# Reading a nanobody interface, swap by swap

The target is a retrotransposon gag domain-containing protein from Austropuccinia psidii MF-1, possibly a single domain of it: MDIQNESLSSEKEALKQLPEPSSWPKFSRTGEYDHMELIDYIYGLFIYVPSISDYWITARLNKAFKGHASIWYTKMKQIHGRRNWPWWKSEIIKEDSKGTWI

The starting nanobody is: QVQLQESGGGLVQAGGSLRLSCAASGNTSRIYLMGWYRQAPGKEREFVAAITRRGRTRYADSVKGRFTISRDNAKNTVYLQMNSLKPEDTAVYYCASDFGEYWGQGTQVTVSS

Predicted structure:
Amino acid sequence: MDIQNESLSSEKEALKQLPEPSSWPKFSRTGEYDHMELIDYIYGLFIYVPSISDYWITARLNKAFKGHASIWYTKMKQIHGRRNWPWWKSEIIKEDSKGTWI
Amino acid sequence: QVQLQESGGGLVQAGGSLRLSCAASGNTSRIYLMGWYRQAPGKEREFVAAITRRGRTRYADSVKGRFTISRDNAKNTVYLQMNSLKPEDTAVYYCASDFGEYWGQGTQVTVSS
């Protein structure tokens, strides 16, 4: 019980150091901010606060998408439910290689 | 499948320098984060440094200011420049991709007094 409470407190302190999710750069199918930039940014969050949980980031991943990519993200989340970052990274790479985002 | 191959380890006197290299081969399009970890005898493997494709970096406090991570994306190679080496830097150094999805075999660094 005490160990669990300490872990939660440590995660809360880590969360204070991250950029607000509303301020995250947003990926779309077009523009200079491509899927490689998106994946790179997410890894940047993980290395910025090494104690950050995978779930904290993936639960807010919708904040990293806009336009057609956001439509794709919403469909994938509805179909597959909660997934970790390695899964999302793989799906982002696959979708980009197909040339589709819908 | 990705293969990681470290090189550049060796024996060096305290205060000296070494440069480690890690060459990635295979399906390297999957690699976004490259990092260095180290493990001294009888200790757990510990984080040393990491770098993203765009050059975002992070260092362990124990090496900050002395070690520099860099990468050459065209060569799929990551480097660790280690300066002002201390005996406590003695360890096997491992290259890893994407938080340990793939690991190299390790390269020994020994710093003598």
């Amino acid at each position: 019980m005490d160990i669990q409470n300490e872990s939660l407190s440590s995660e809360k302190e880590a969360l204070k150091q991250l950029p607000e999710p509303s301020s995250w750069p947003k990926f779309s199918r077009t523009g200079e901010y491509d899927h490689m930039e998106l994946i790179d940014y997410i890894y940047g969050l993980f290395i910025y606060v090494p104690s950050i949980s995978d779930y904290w980031i993936t639960a807010r991943l919708n904040k990293a998408f806009k336009g057609h990519a956001s439509i794709w993200y919403t469909k994938m989340k509805q179909i597959h439910g909660r997934r970790n970052w390695p899964w999302w990274k793989s799906e982002i790479i696959k979708e980009d290689s197909k040339g589709t985002w819908i | 499948q990705v293969q990681l191959q470290e090189s550049g380890g060796g024996l060096v006197q305290a205060g000296g320098s070494l440069r480690l290299s890690c060459a990635a081969s295979g399906n390297t399009s999957r690699i976004y984060l490259m990092g260095w970890y180290r493990q001294a005898p009888g200790k757990e493997r510990e984080f040393v440094a990491a770098i993203t494709r765009r050059g975002r970096t992070r260092y362990a406090d124990s090496v900050k200011g002395r070690f520099t991570i860099s990468r050459d994306n065209a060569k799929n190679t990551v480097y660790l420049q280690m300066n002002s080496l201390k005996p406590e830097d003695t360890a096997v150094y491992y290259c890893a991709s994407d938080f340990g999805e793939y690991w190299g075999q390790g390269t020994q660094v020994t710093v003598s007094s």

Numbering runs sequentially along each chain, without an antibody scheme. The site is largely helical. The binder's CDR1 lies against target Met36, Ile39, Tyr43, Ile47 and Lys89. CDR2 runs from the acidic target residues Glu37 and Asp40 to Pro50, while CDR3 meets target Tyr43, Phe46, Ile47 and Lys89.

All structures and binding outcomes here are predictions, with no affinity measurements behind them. Each variant is built on, and compared with, the best design so far, called the working design.

## Thr52Tyr and Arg56His

In CDR2, Thr52 hydrogen-bonds to target Asp40 and touches Tyr43, while Arg56 salt-bridges to Asp40 and rests on Tyr41. What happens with rings at both positions?

Predicted affinity decreases sharply. The variant cannot be placed reliably, so its contacts are unknown. Tyrosine may crowd the site, and mostly uncharged histidine probably pairs less well with aspartate.

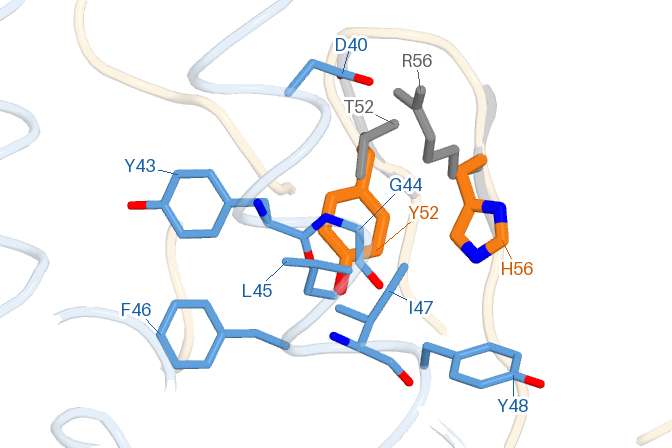
Thr52Tyr and Arg56His laid onto the earlier pose near target Asp40, Tyr43 and Ile47, with old side chains gray, new ones orange and target residues blue. Each close-up shows one of several predicted models, with close polar atoms joined by dashes; only those that persist from model to model count as bonds in the text.

## Leu33Ile and Arg54Asp

Leu33 in CDR1 contacts target Tyr43 and Ile47. Arg54 in CDR2 salt-bridges to target Glu37 and makes a backbone hydrogen bond with Asp40. What follows from an isomer and a charge reversal?

The predicted effect is negative. Ile33 keeps both neighbours, but Asp54 loses steady contact and Thr52 loses its hydrogen bond. Repulsion from the target's acids is a plausible cause.

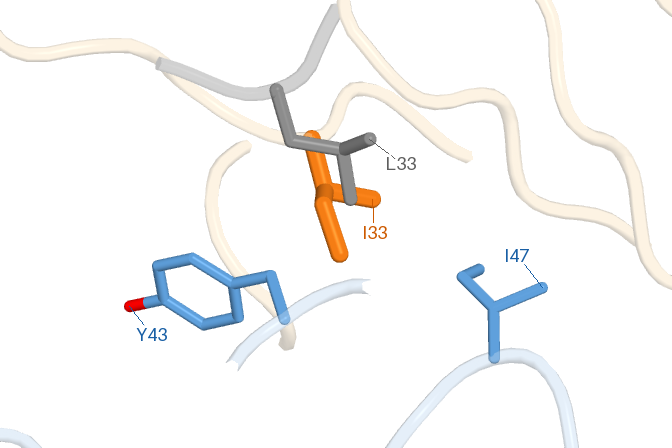
Leu33Ile beside target Tyr43 and Ile47.

## Ala50Ile and Thr52Gly

The binder's Ala50, in CDR2, only grazes target Ile47, while Thr52 bonds to target Asp40. How does moving bulk from one position to the other play out?

It is predicted to be severely damaging, and no dependable pose emerges. Glycine removes the hydroxyl and may loosen the loop, though the swaps are not separated.

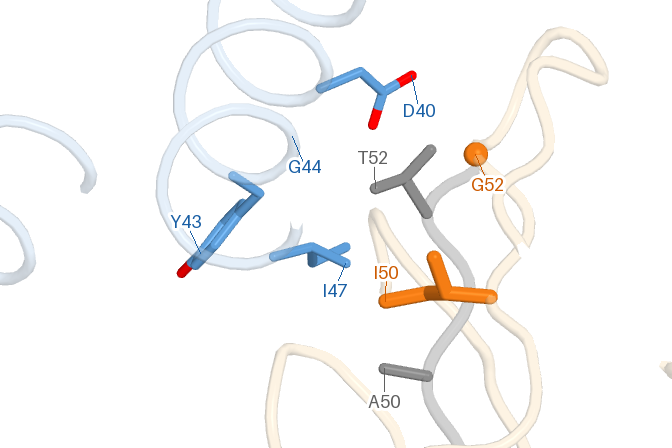
Thr52Gly and Ala50Ile near target Asp40, Tyr43 and Ile47.

## Ile31Tyr and Arg54Leu

Ile31 in CDR1 has no steady partner, and Arg54 pairs with target Glu37. What comes of an added ring and a removed charge?

Predicted affinity increases, and this becomes the working design. Leu54 keeps the packing on target Glu37 and Asp40 and the backbone bond, suggesting that the salt bridge is dispensable. Tyr31 finds no lasting contact and Arg30 releases target Lys89, so the contacts leave the gain unexplained.

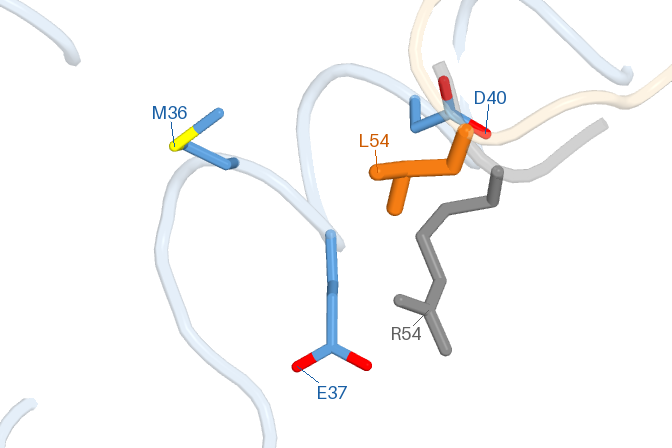
Arg54Leu beside target Met36, Glu37 and Asp40.

## Arg30Ser and Leu33Pro

Within CDR1, Arg30 now lacks a stable contact, and Leu33 lies on target Tyr43 and Ile47. How does the loop respond to serine and proline?

The pair is predicted to be beneficial, and both swaps are carried forward. Ser30 makes a backbone hydrogen bond with target Lys89, and Pro33 touches only Tyr43. Tyr31 now settles on target Met36, Ile39 and Ile93, while Tyr32 withdraws from Ile39 and Tyr43. Proline's constrained backbone may help present Tyr31 to this hydrophobic patch.

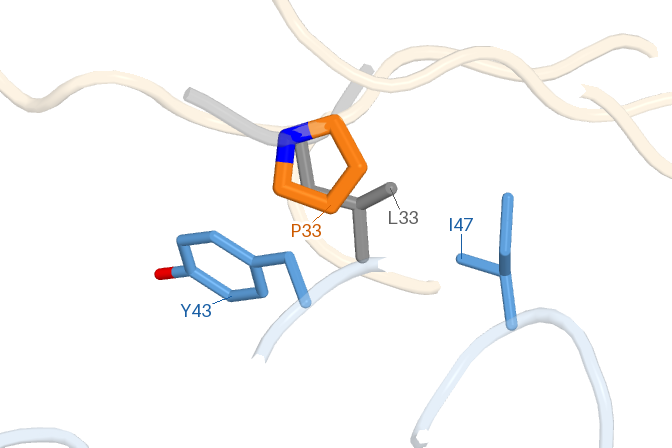
Leu33Pro beside target Tyr43 and Ile47.

## Ala50Val and Arg53Tyr

Ala50 by now packs against target Ile47, and Arg53 in CDR2 offers a backbone hydrogen bond to target Asp40. What do valine and tyrosine change?

The result is predicted to be advantageous and becomes the working design. Val50 stays on Ile47, and Tyr53 keeps the backbone bond while reaching target Met36. Asp98 in CDR3 gains a hydrogen bond to target Tyr43. Covering methionine with an aromatic ring may contribute, although neither swap is tested alone.

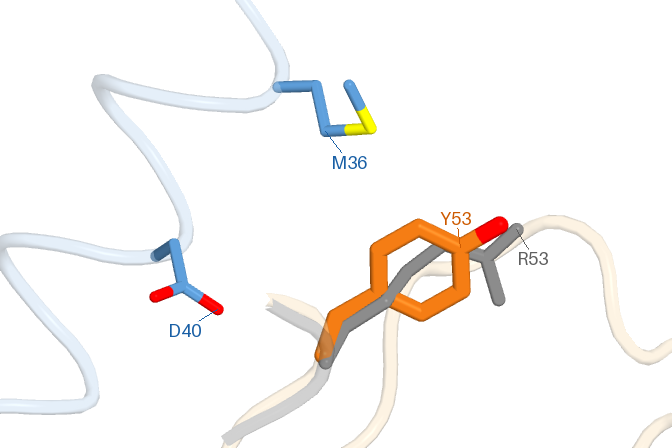
Arg53Tyr beside target Met36 and Asp40.

## Tyr31Ile and Val50Ala

Tyr31 now hydrogen-bonds to target His35 and covers Met36, Ile39 and Ile93, while Val50 meets target Ile47. What if both revert?

Predicted affinity falls. Ala50 still touches Ile47, but Ile31 misses His35 and Ile93, and the Ser30 and Asp98 hydrogen bonds disappear. Isoleucine, shorter and without a hydroxyl, seems to serve only part of the patch.

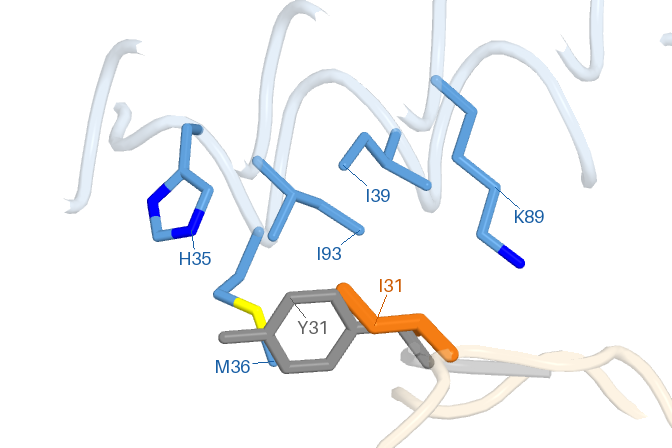
Tyr31Ile among target His35, Met36, Ile39 and Ile93.

## Gly55Glu and Arg58Tyr

In CDR2, Gly55 skims target Asp40, while Arg58 hydrogen-bonds to the target backbone at Ile47 and rests on Pro50. How do an acid and a ring fare here?

They are predicted to be strongly deleterious. Glu55 finds no steady partner, and Tyr58 contacts Ile47 and Pro50 without the hydrogen bond. Losing that bond, adding negative charge near Asp40, or losing glycine's flexibility could each matter.

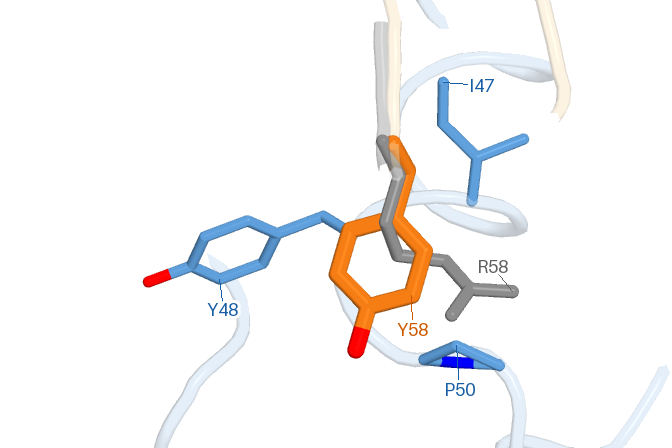
Arg58Tyr beside target Ile47, Tyr48 and Pro50.

## Leu54Val and Gly55Arg

Leu54 lies across target Met36, Glu37 and Asp40, with Gly55 at the edge of Asp40. What happens with valine and a positive charge beside these acids?

The predicted effect is heavily negative, and the binding position is uncertain. With no contacts to interpret, one possibility is that this turn needs glycine, since both replacements accompany large losses.

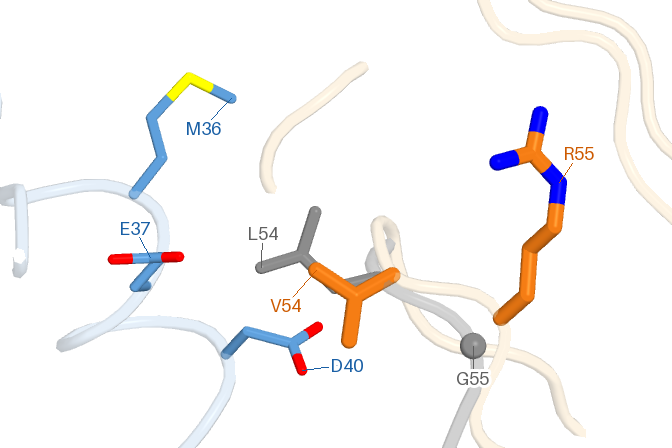
Leu54Val and Gly55Arg near target Met36, Glu37 and Asp40.

## Tyr31Ile and Leu54Tyr

Tyr31 spans the target surface from His35 to Ile93, and Leu54 covers target Met36, Glu37 and Asp40. Does it matter which position carries the ring?

This arrangement is predicted to be deleterious. Tyr54 reproduces leucine's contacts, whereas Ile31 again misses His35 and Ile93, and Ser30 lets go of target Lys89. The repeated pattern points toward position 31.

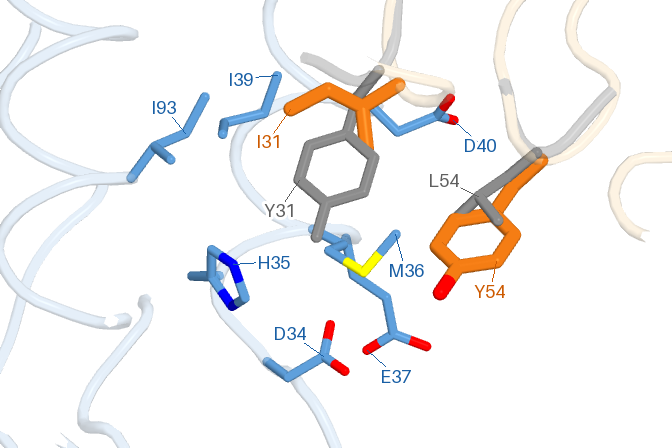
Tyr31Ile and Leu54Tyr near target His35, Met36, Glu37, Asp40 and Ile93.

## Ser30Val and Arg58Trp

Ser30 has its backbone bond with target Lys89, and Arg58 engages target Ile47 and Pro50. What is the effect of making both hydrophobic?

Predicted affinity drops steeply. Val30 preserves its bond, while Trp58 packs on Ile47 but loses the hydrogen bond and Pro50. Arginine's long, flexible donor group appears to suit this backbone better than either aromatic replacement.

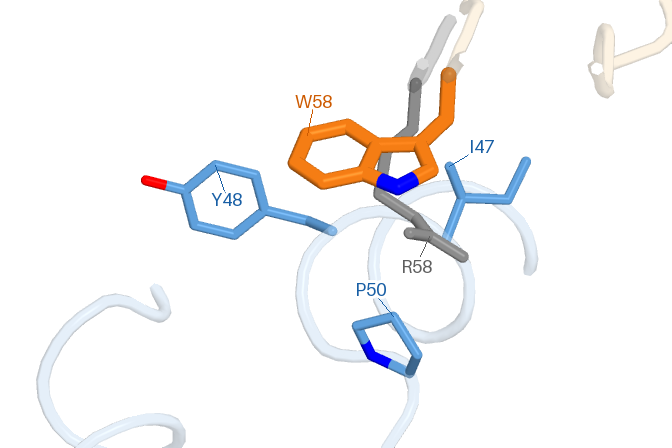
Arg58Trp beside target Ile47, Tyr48 and Pro50.

## Val50Ile and Arg56Lys

Val50 touches target Ile47, and Arg56 engages target Asp40 and Tyr41. How much do two conservative swaps matter?

They are predicted to be about neutral, and the working design stands. Ile50 stays on Ile47, and Lys56 keeps the salt bridge while losing Tyr41. Charge seems to be the main need at 56, and the tolerance of Ile50 casts suspicion on Thr52Gly in the earlier pairing.

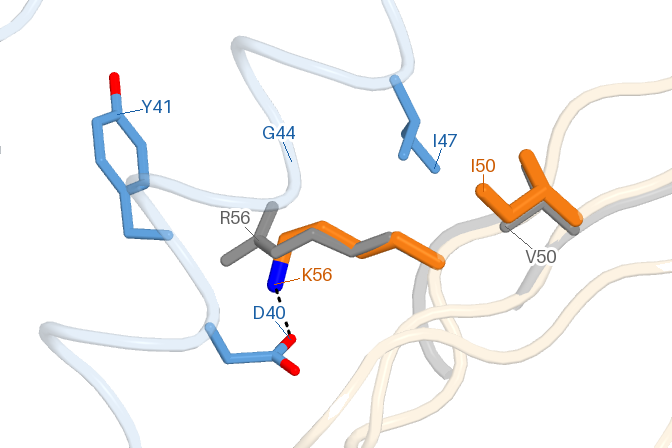
Arg56Lys and Val50Ile near target Asp40, Tyr41 and Ile47.

## Tyr31Lys and Asp98Gly

Tyr31 bonds to target His35 over the hydrophobic patch, and Asp98 bonds to target Tyr43. What do lysine and glycine make of these places?

The variant is far inferior by the computed score. Lys31 reaches only target Met36, Gly98 has no steady contact, and both Tyr53 and Leu54 leave Met36. Lost packing and lost hydrogen bonds probably share the cost.

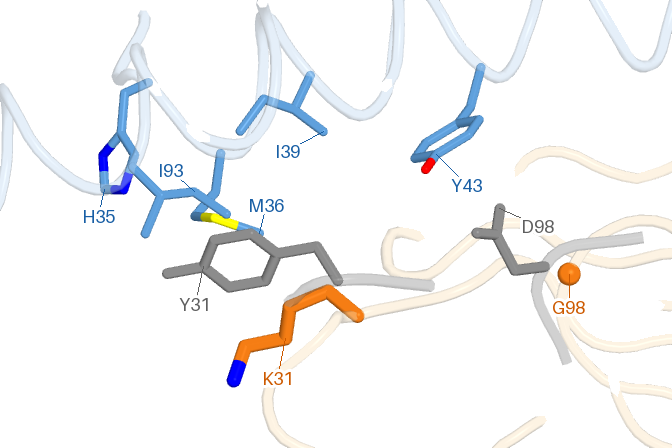
Tyr31Lys and Asp98Gly near target His35, Met36, Ile39, Tyr43 and Ile93.

## Tyr31Trp and Pro33Leu

Tyr31 covers target Met36, Ile39 and Ile93, while Pro33 sits against target Tyr43. What happens when both grow?

Predicted affinity decreases. Leu33 regains target Ile47 and Tyr32 returns to Ile39 and Tyr43, but Trp31 has no stable contact. CDR1 appears to resume its earlier arrangement, so tryptophan itself may not be responsible.

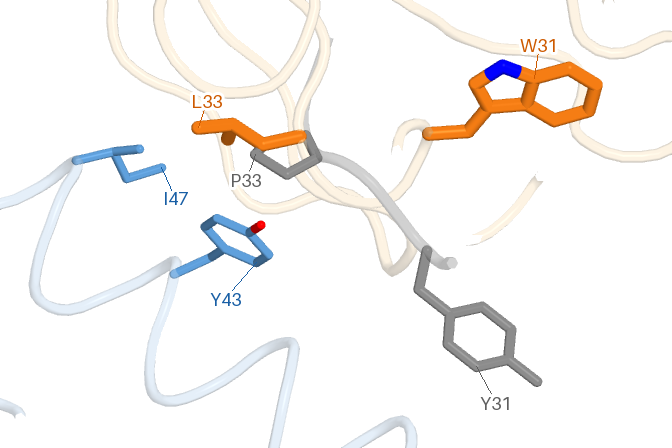
Tyr31Trp and Pro33Leu near target Tyr43 and Ile47, with the old binder laid onto the new pose.

## Tyr31Arg and Thr52Asp

Tyr31 bonds to target His35, while Thr52 bonds to target Asp40 and contacts Tyr43 and Ile47. How does the site receive two new charges?

They are predicted to be very damaging. The binder shifts, with Arg31 touching target Met36 and salt-bridging to Asp40, and Asp52 retaining only Ile47. Tyr53 loses its hold on Met36 and Asp40. Replacing a hydrogen-bond donor with an acid beside Asp40 plausibly drives the movement.

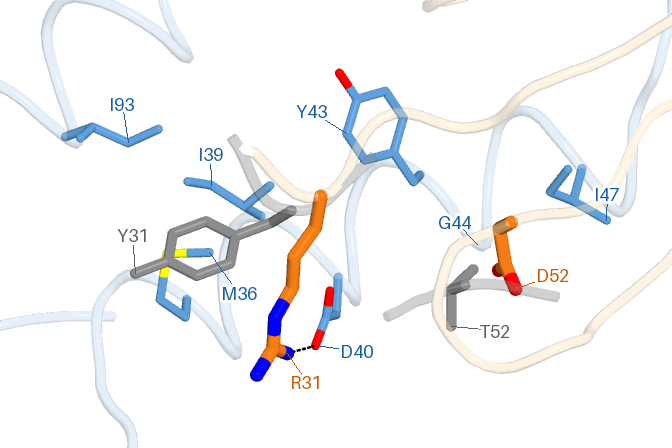
Tyr31Arg and Thr52Asp among target Met36, Asp40, Tyr43 and Ile47.

## Ser30Glu and Tyr32Val

Ser30 has a backbone bond with target Lys89, and Tyr32 in CDR1 only brushes target Tyr43 and Lys89. What do glutamate and valine bring?

The pair is predicted to be tolerated, with no clear change, and is not adopted. Glu30 keeps the backbone bond and Val32 remains peripheral. The Tyr31 and Asp98 hydrogen bonds vanish, suggesting that neither is essential.

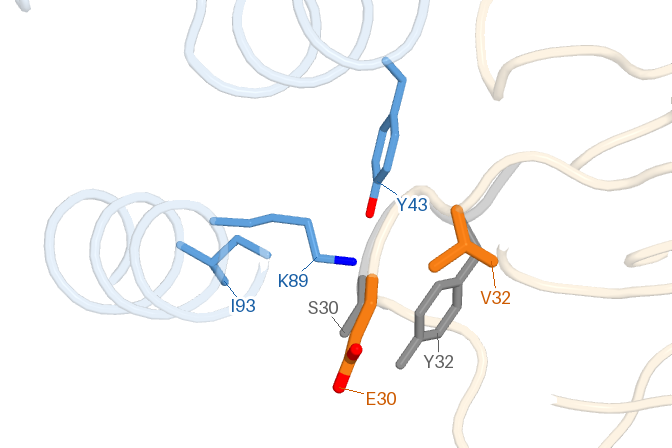
Ser30Glu and Tyr32Val near target Tyr43, Lys89 and Ile93.

## Pro33Ala and Phe99Ser

Pro33 touches target Tyr43, and Phe99 in CDR3 nestles against target Tyr43, Phe46 and Ile47. What follows when both shrink?

The predicted effect is strongly negative. Ala33 still meets Tyr43, but Ser99 makes no lasting contact, and a new salt bridge from Asp98 to target Lys89 does not compensate. Uncovering the hydrophobic cluster is the likeliest cause.

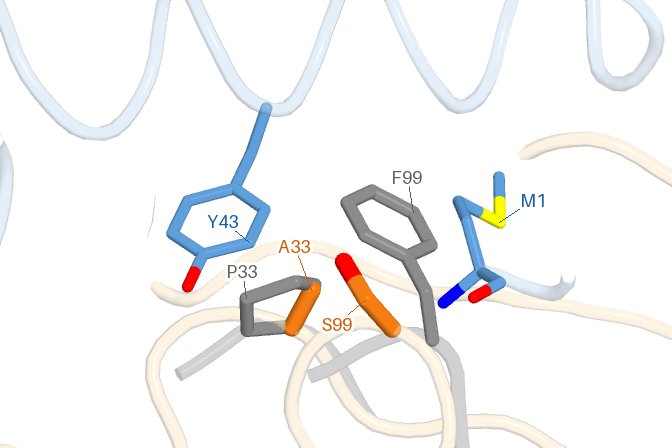
Phe99Ser and Pro33Ala with target Met1 and Tyr43, the old binder laid onto the new pose.

## Pro33Phe and Arg56Met

Pro33 rests on target Tyr43, and Arg56 pairs with target Asp40. How do two sizeable nonpolar side chains compare?

Predicted affinity decreases greatly. Phe33 adds target Ile47, but Tyr31 loses His35 and Met36 as Tyr32 moves in. Met56 touches target Gly44 and cannot form the salt bridge. Both the CDR1 rearrangement and the missing charge may contribute.

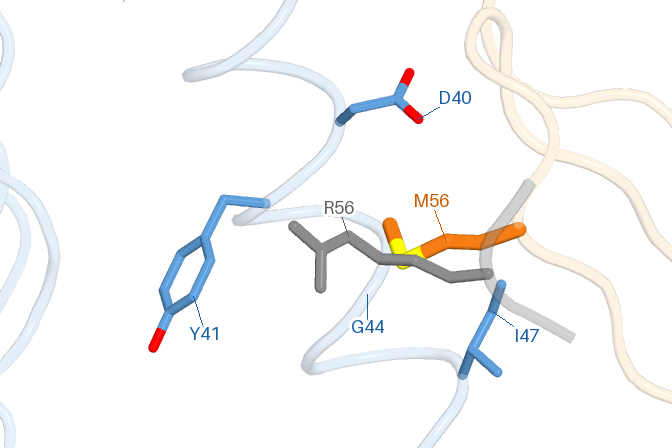
Arg56Met near target Asp40, Tyr41, Gly44 and Ile47.

## Tyr31Arg and Pro33Phe

Tyr31 occupies the patch around target Ile39, with Pro33 against target Tyr43. What results from arginine and phenylalanine together?

The combination is predicted to be highly deleterious. Phe33 contacts target Tyr43 and Ile47, Arg31 has no steady partner, and Tyr32 takes over Met36 and Ile39. Again, a larger residue at 33 seems to draw position 31 off the target.

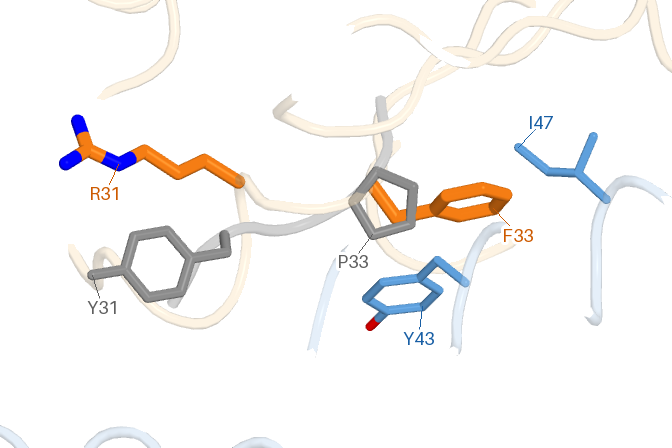
Tyr31Arg and Pro33Phe near target Tyr43 and Ile47, with the old binder laid onto the new pose.

## The resulting design and what the target wants

The best design carries Arg30Ser, Ile31Tyr, Leu33Pro, Ala50Val, Arg53Tyr and Arg54Leu. It is predicted to bind far better than the start, with a confidently modelled interface.

Its sequence is: QVQLQESGGGLVQAGGSLRLSCAASGNTSSYYPMGWYRQAPGKEREFVAVITYLGRTRYADSVKGRFTISRDNAKNTVYLQMNSLKPEDTAVYYCASDFGEYWGQGTQVTVSS

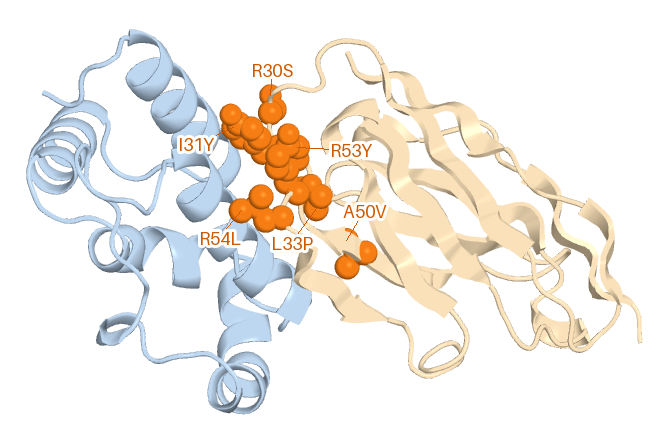
The whole final complex, with the target pale blue, the binder pale orange and side chains that differ from the start as orange spheres.

Because the swaps come in pairs, individual preferences remain inferences. The predictions favor covering two hydrophobic patches. Binder Tyr31, apparently positioned by Pro33, covers target Met36, Ile39 and Ile93, with Tyr53 and Leu54 joining it on Met36. Binder Phe99 covers target Tyr43, Phe46 and Ile47, helped at Ile47 by valine or isoleucine at 50.

Around target Asp40, they favor the small hydroxyl-bearing Thr52, backbone bonds from binder positions 53 and 54, and arginine or lysine at 56. Gly55 is best retained, as is Arg58 for its bond to the target backbone. Binder positions 30 and 32 appear more forgiving.

The predictions disfavor acids at binder positions 52, 54 and 55, positive charge at 31, bulk at 33, aromatic rings at 58 and a small polar residue at 99.